# Pairing a Strand and Covering a Phenylalanine on a Lipocalin-like Protein

Start with a phenylalanine. It lies on a strand of our target, the lipocalin-like domain-containing protein from Cellulophaga, with acidic and polar residues close by. A binder here has to cover a greasy ring and satisfy charged neighbors at the same time.

No laboratory result stands behind what follows: the structures and the outcomes alike are computed.

Target sequence: MKKLLLILFAVVLTTSCSKNESSAIVGTWSSDFSVSFEGQEEQSSKDEWKFDSDKMGTFKKFTNGDLKSSTTFTWSQSGEKYTVEYVEGRSNDVFKIVKVAGYTTLEDSNGYTAAIKE

Starting binder sequence: MKVRYRYTFYELEIEFDGEKFTATVTPRYPLLDPNAPPPKPPNEEWMRRNIQRFILLNQKEILEELKKAKAAQ

Predicted structure:
């Protein structure tokens, strides 16, 4: 009787934990700007983080709509902090999700907005 | 809606459409010859990078000011 209850409890706990793949960080976040001097063509720059539910992601940089670089990263969460470890070319980032003026944003370790959720 | 900031001898007008920030840069002082082209900044690329950095460093404040401007319509 007690062994059956422990087995059922363990099975229920296992099935109840199956939803842990959904994280608030999953999705696409971007920092997208254009600058136009009077009488000249505008120029734009975009940084894009795509967080996947498998703890992987892709970071891309665009200039004037053209892909200039792409790298993969891994991510992990500890409390409200998300650590991003890039495979190459970029130092780790630590983000928090912060609501600003009705937008969901990533805040970096210096307190600046790094991206806004798409 | 737009917000305006002083940036050296220029004025920045900044908009946000829910995804992209757009900044328009205009001279703050009149030209001696109204038919002359506006003075070029000493290094346009450096100035563009500094304007992008200004927006990035102040995104919270810019978004709040744009929200205030919308509420005042």
């Amino acid at each position: 009787m007690k062994k059956l209850l422990l087995i059922l409890f363990a099975v229920v706990l296992t099935t109840s934990c199956s939803k842990n793949e959904s994280s608030a960080i999953v999705g696409t976040w971007s920092s997208d700007f254009s600058v136009s001097f009077e009488g000249q063509e505008e120029q734009s720059s975009k940084d894009e983080w795509k967080f996947d539910s498998d703890k992987m992601g892709t970071f891309k940089k665009f200039t004037n709509g053209d892909l200039k670089s792409s790298t993969t990263f891994t991510w992990s969460q500890s409390g409200e902090k998300y650590t991003v470890e890039y495979v190459e070319g970029r130092s780790n980032d630590v983000f928090k999700i912060v609501k600003v003026a009705g937008y969901t944003t990533l805040e970096d370790s210096n307190g600046y907005t790094a991206a806004i959720k798409e | 809606m737009k917000v305006r900031y002083r940036y050296t001898f220029y004025e920045l007008e900044i908009e946000f459409d829910g995804e992209k920030f757009t900044a328009t840069v205009t001279p703050r002082y009149p030209l001696l010859d109204p038919n002359a082209p506006p003075p070029k900044p000493p290094n346009e690329e450096w100035m563009r990078r500094n304007i992008q950095r200004f927006i990035l460093l102040n995104q919270k404040e810019i978004l709040e000011e744009l929200k205030k401007a919308k509420a005042a319509q």

That phenylalanine is F33 of the target. In the starting model, binder strand residues F21, A23 and V25 make backbone hydrogen bonds to the target strand running from D32 to E38. One binder helix lies across the site, with I55 and L56 against F33, I51 against V35, and L63 against V100 and Y103. Beside them, binder K20 pairs with target E42, and binder K60 with target E107.

Each variant changes the best design so far. Try guessing each outcome from the mutation alone.

## 1. L63M

The first mutation is L63M, on the binder's helix. Predicted affinity is lower, and the starting design stays the best design so far.

L63 rests against target V100 and Y103. Methionine is also nonpolar, so the swap looks mild on paper. The model gives no trustworthy placement for the variant, so we can't say which contacts change, and the old ones alone don't explain the loss.

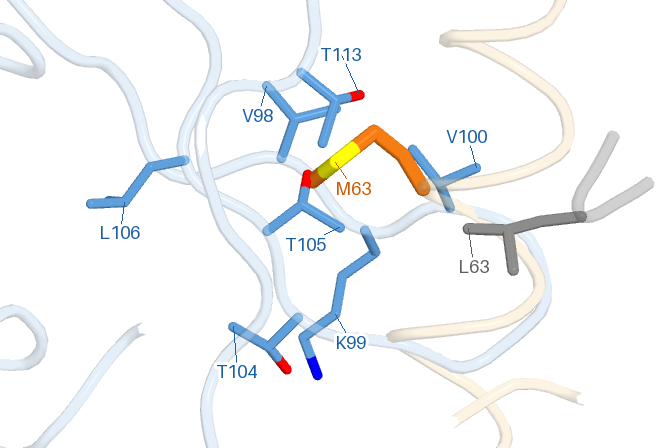
L63M laid onto the starting design's pose, near target residues V100, L106 and T113, with the old side chain gray, the new one orange and the target blue. Throughout, dashed lines are the polar contacts of just the one model drawn; the description keeps to bonds found in a majority of the models.

## 2. E64A

Next along the helix comes E64A. This is a poorer predicted binder, and it is not carried forward.

E64 lies against target A101, a small nonpolar residue on a loop. The new pose is too uncertain to read. A likely reason for the loss is size: alanine is much shorter than glutamate and offers less surface to A101.

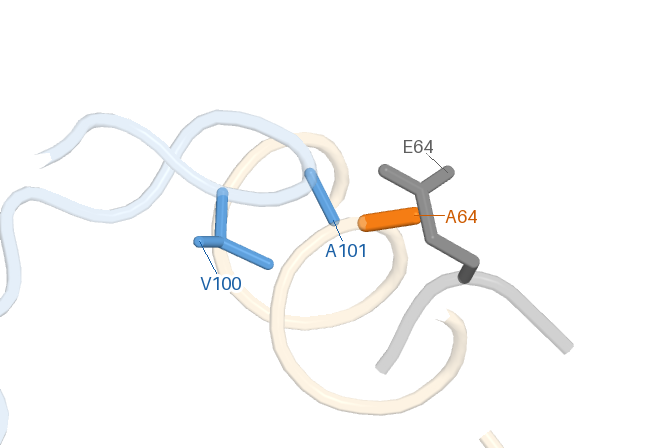
E64A laid onto the starting design's pose, beside target residues V100 and A101.

## 3. K20N + I55F + K67W

Three mutations arrive together: K20N in a loop, and I55F and K67W on the helix. The modelled interface deteriorates, and the best design so far is unchanged.

Before the change, K20 touches D32 and S34 and forms a salt bridge with target E42. I55 covers F33, and K67 lies on A101. Asparagine has no positive charge to offer E42, which may contribute to the loss. With no reliable pose and three changes at once, the blame can't be divided.

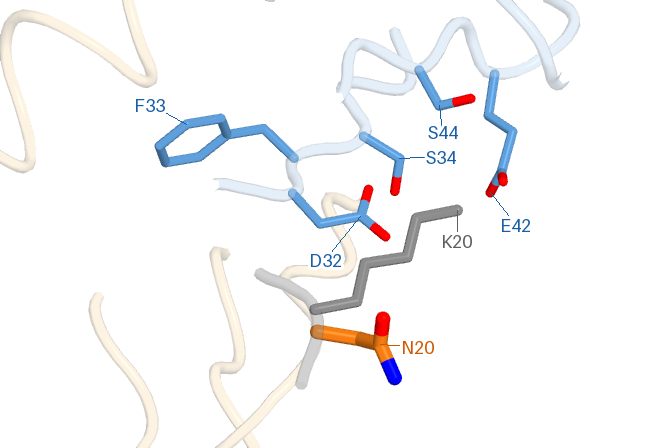
K20N laid onto the starting design's pose, near target residues D32, S34 and E42.

## 4. L63V

Back to position 63, now with L63V. Predicted affinity is again lower than that of the starting design, which remains in place.

Valine is nonpolar like leucine, but smaller. Since methionine also loses here, greasiness alone seems not to be enough beside V100 and Y103; leucine's particular size and shape may matter. That is an inference, because this variant's contacts can't be read with confidence either.

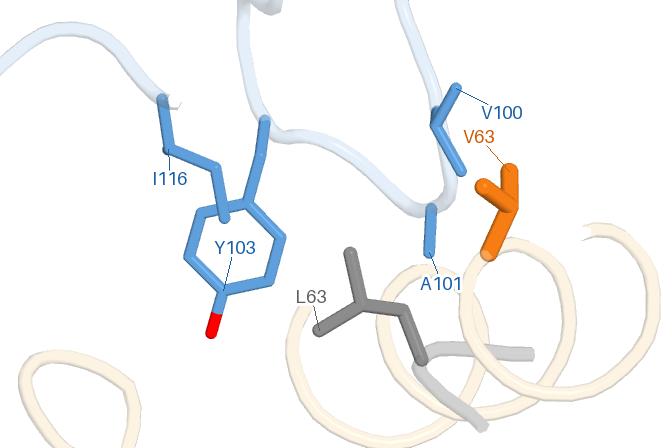
L63V laid onto the starting design's pose, near target residues V100, Y103 and I116.

## 5. K20E + I51L + E64M

This variant combines K20E, I51L and E64M. It is a poorer predicted binder, and nothing is carried forward.

K20E reverses a charge next to target E42, where the lysine had formed a salt bridge, so repulsion is a plausible part of the problem. I51 had been resting on V35, and E64 on A101. How those two replacements behave is hidden, since the model doesn't settle on a pose.

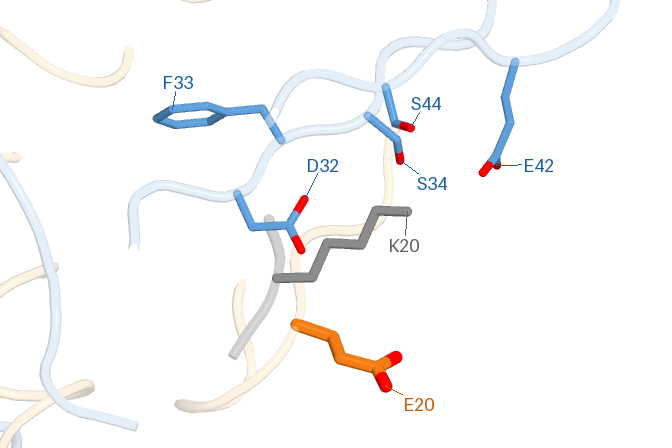
K20E laid onto the starting design's pose, near target residues D32, S34 and E42.

## 6. K20R

Here position 20 changes alone, lysine to arginine. Predicted affinity is far higher, and K20R becomes part of the best design so far.

The salt bridge with E42 stays, a second one forms with D32, and the side chain now touches F33 as well as D32 and S34. One thing is given up: the hydrogen bond from binder T22 to S34. The likely reason for the gain is charge, with one positive side chain now serving two acidic target residues.

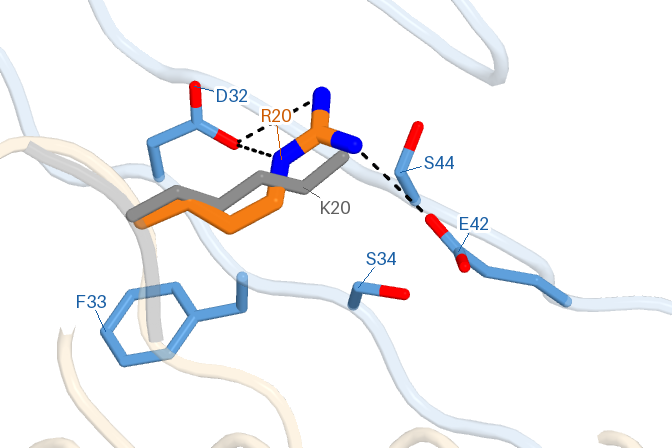
K20R among target residues D32, F33, S34 and E42.

## 7. E19K + V25T + I55N

The next variant carries E19K, V25T and I55N. It is a far poorer predicted binder, so the K20R design stands.

E19 sits near target E118, a like charge, so a lysine there might look inviting. V25 pairs through its backbone with S36 and E38 while its side chain touches S36 and F37. I55 covers F33. Threonine and asparagine are both more polar than what they replace, which probably suits those phenylalanines less well. No mutation is tested alone, and the pose is unclear.

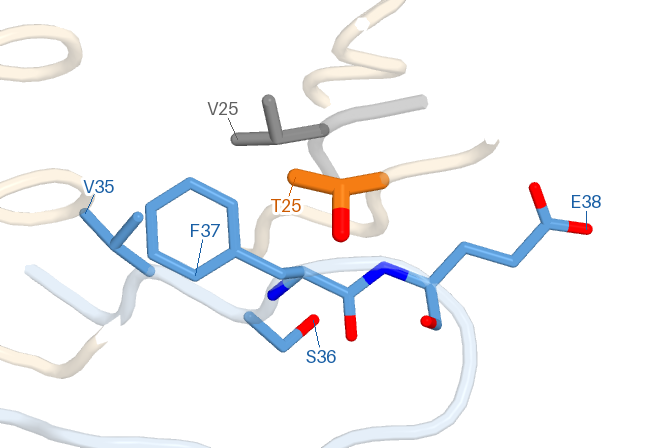
V25T laid onto the earlier design's pose, near target residues V35, S36, F37 and E38.

## 8. R20K + K40E + L63H

Now R20K, K40E and L63H come together. The modelled interface deteriorates sharply, and the best design so far keeps its arginine.

R20K undoes the very change that had helped on its own, so some of this loss is to be expected. K40 had been lying against target Q40, and L63 against V100 and Y103. The shares owed to K40E and L63H can't be separated, and the new contacts are not resolved.

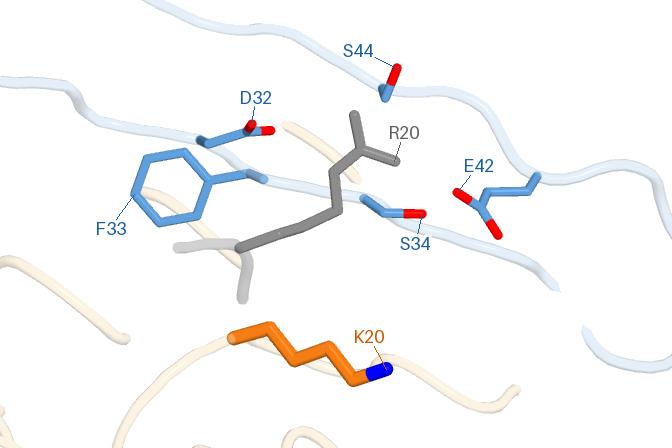
R20K laid onto the earlier design's pose, near target residues D32, F33, S34 and E42.

## 9. V25L + Q52F + L57R

This variant brings V25L on the strand, with Q52F and L57R on the helix. It is a better predicted binder, and all three mutations are carried forward.

At 52, glutamine had touched F33 and hydrogen-bonded to S45. Phenylalanine gives up that bond but reaches F33, V35, Q43, S44 and S45. L25 keeps its backbone bonds to S36 and E38 and its contact with F37, though not the one with S36. R57 stays on Y112, as the leucine had.

Elsewhere, Y10 gains F37, F21 gains I116 and A23 gains V35, while R20 loses F33, M47 loses F37 and R48 loses V35. The larger aromatic surface at 52 is a reasonable explanation, but the three mutations share the credit.

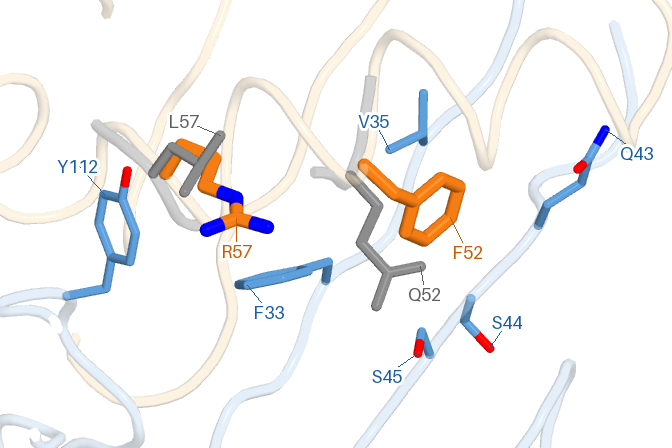
Q52F and L57R, with target residues F33, V35, S44, S45 and Y112.

## 10. R20E + F21L + I55E

Three more together: R20E, F21L and I55E. Predicted affinity is far lower, and the best design so far is kept.

R20 had been paired with both D32 and E42. Glutamate puts a negative charge beside two others, and repulsion is the likeliest single contributor. F21 had been covering F33 and I116, and I55 had been on F33. The model offers no dependable view of their replacements, so their effects remain open.

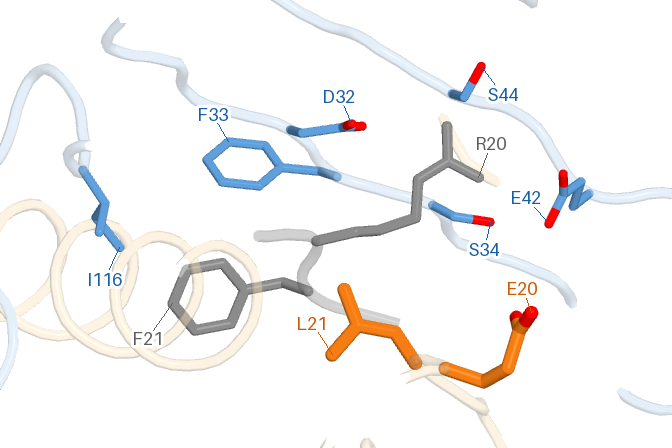
R20E and F21L laid onto the earlier design's pose, near target residues D32, F33, E42 and I116.

## 11. E64M

E64M returns, this time by itself. Predicted affinity is about the same, and the best design so far stays as it is.

In the current model, E64 only grazes A101. Methionine makes similarly light contact with A101 and V100. Losing the negative charge appears to cost little, perhaps because no target partner was pairing with it.

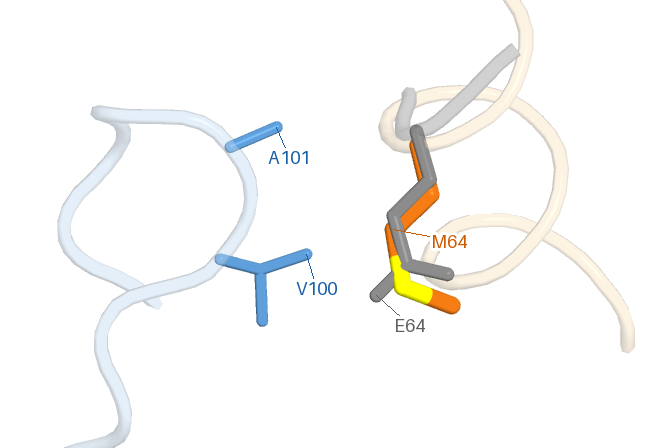
E64M beside target residues V100 and A101.

## 12. F16Y + K40F + K60Q

Here we have F16Y, K40F and K60Q. This is a far poorer predicted binder, and none of the three is kept.

F16 had been touching Y103 and I116, and K60 had been lying against V100. K40 had no lasting contact with the target in this background. Those old contacts don't reveal which change does the damage, and the variant's own pose is too uncertain to help.

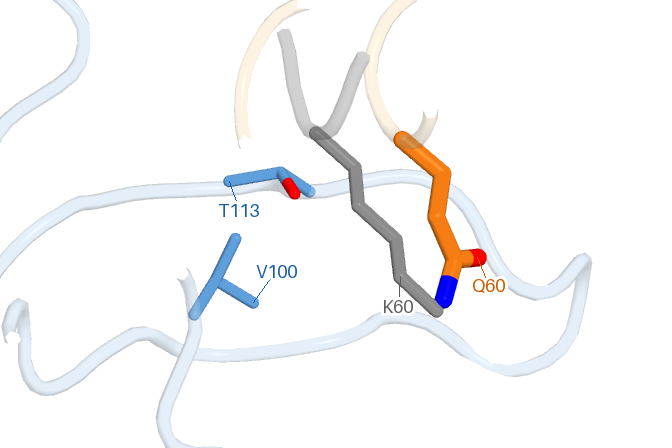
K60Q laid onto the earlier design's pose, near target residues V100 and T113.

## 13. F52M

One mutation now, F52M, at the center of the helix. The modelled interface becomes far worse, and phenylalanine stays.

Methionine still reaches V35, Q43, S44 and S45, but its contact with F33 is gone. Two hydrogen bonds vanish nearby: E44 to target N64, and R48 to the backbone of S44. Methionine has no aromatic ring to set against F33, which probably matters here.

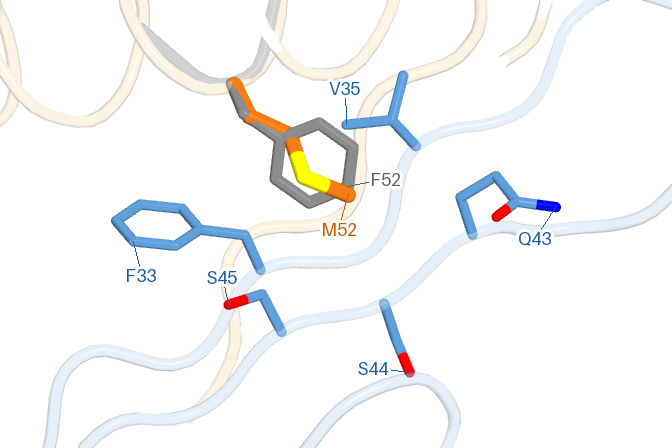
F52M among target residues F33, V35, Q43, S44 and S45.

## 14. L56F

L56F also stands alone. It is a better predicted binder, and it joins the best design so far.

Leucine had touched F33 only. Phenylalanine keeps F33 and adds Y112, while P41 elsewhere loses its contact with target Q40. The larger aromatic side chain likely helps by covering two aromatic target residues instead of one.

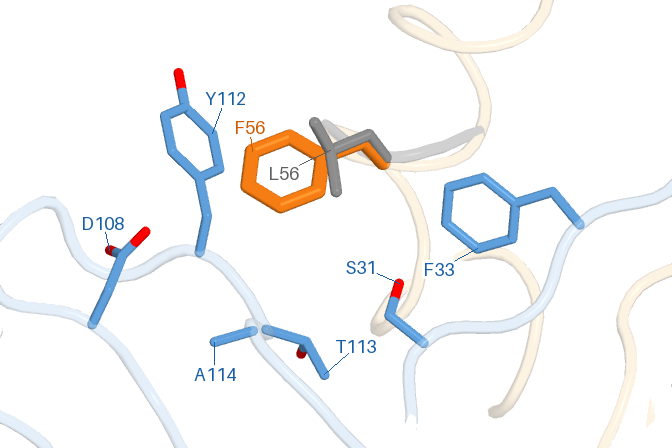
L56F near target residues F33, D108, Y112 and T113.

## 15. F16D + E44S + F56L

This variant combines F16D, E44S and F56L. Predicted affinity drops far below that of the best design so far, which is retained.

F56L reverses a mutation that had helped by itself, so it probably accounts for some of the fall. F16 had been against Y103 and I116, and E44 had been touching Q43 and hydrogen-bonding to N64. What D16 and S44 do instead is not clear from the model.

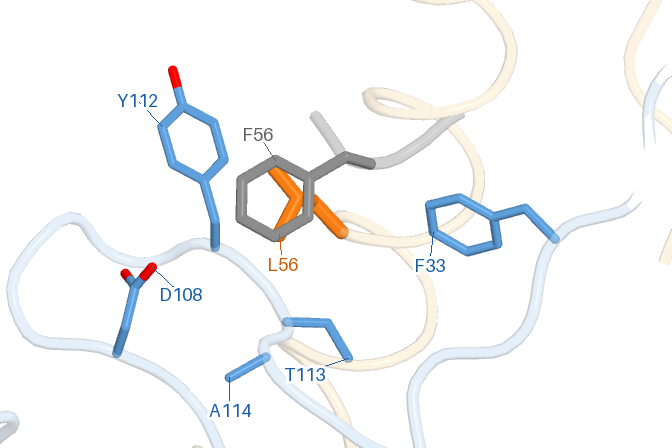
F56L laid onto the earlier design's pose, near target residues F33, Y112 and T113.

## 16. E19V

E19V changes a single loop residue. Predicted affinity barely moves, and the best design so far keeps E19.

Glutamate forms a salt bridge with target K46 but lies close to the like charges of D32 and E118. Valine forgoes both the attraction and the repulsion, leaving faint contact with S30, D32 and E118. Perhaps the two effects roughly cancel.

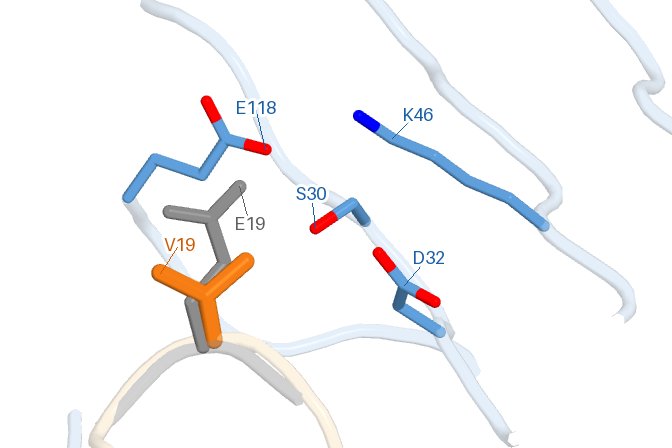
E19V near target residues S30, D32, K46 and E118.

## 17. A23G

The last variant is A23G, in the middle of the pairing strand. The modelled interface deteriorates greatly, and alanine remains.

A23 had made backbone hydrogen bonds with S34 and S36 and touched V35. Glycine keeps no lasting contact with the target. T26 also loses E38, M47 loses V35, and R48 loses its hydrogen bond to the backbone of S44. Glycine is the more flexible residue, which may make this strand harder to hold in place.

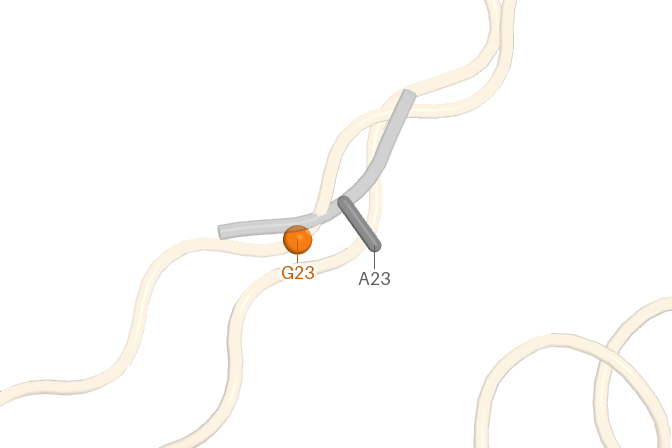
A23G with the old binder laid onto the new pose, where no target residue is close enough to be drawn.

## Where the design ends up

The overall best is the starting design plus K20R, V25L, Q52F, L57R and L56F. It is a far better predicted binder than the start, and its modelled pose is confident.

Final binder sequence: MKVRYRYTFYELEIEFDGERFTATLTPRYPLLDPNAPPPKPPNEEWMRRNIFRFIFRNQKEILEELKKAKAAQ

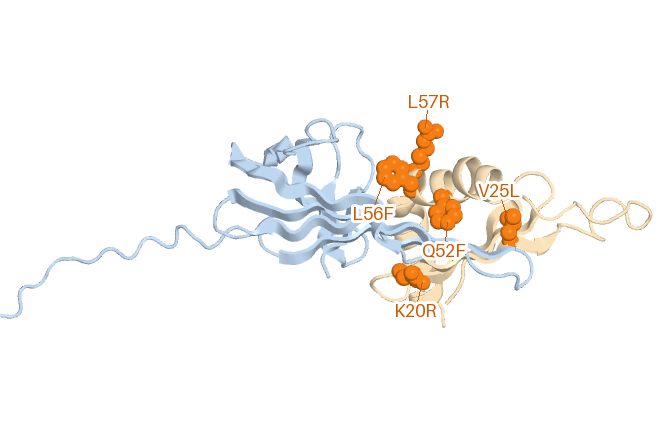
The whole final complex, with the target pale blue, the binder pale orange and the side chains that differ from the start shown as orange spheres.

## What this target wants from a binder

The predictions favor a strand that pairs with target residues D32 to E38. Alanine at 23 suits it, and glycine there is strongly disfavored. Leucine at 25 belongs to a winning combination, though its own share is unknown.

At 20, they favor arginine, whose positive charge meets D32 and E42. Lysine is the weaker choice, and glutamate appears only in losing combinations.

Over F33, they favor aromatic side chains on the helix. Phenylalanine at 56 beats leucine in a direct test, and phenylalanine at 52 clearly beats methionine. Keep isoleucine at 55 for now: phenylalanine, asparagine and glutamate all lose there, but always in company.

Beside V100 and Y103, leucine at 63 is preferred to methionine or valine. Phenylalanine at 16 and lysine at 60 are sensible to keep, though their replacements were never tested alone.

The edges are more forgiving. Position 19 accepts valine about as well as glutamate, and 64 accepts methionine, although alanine there scored worse in the starting design. Above all, avoid negative charge near D32 and E42, and be wary of loosening the strand.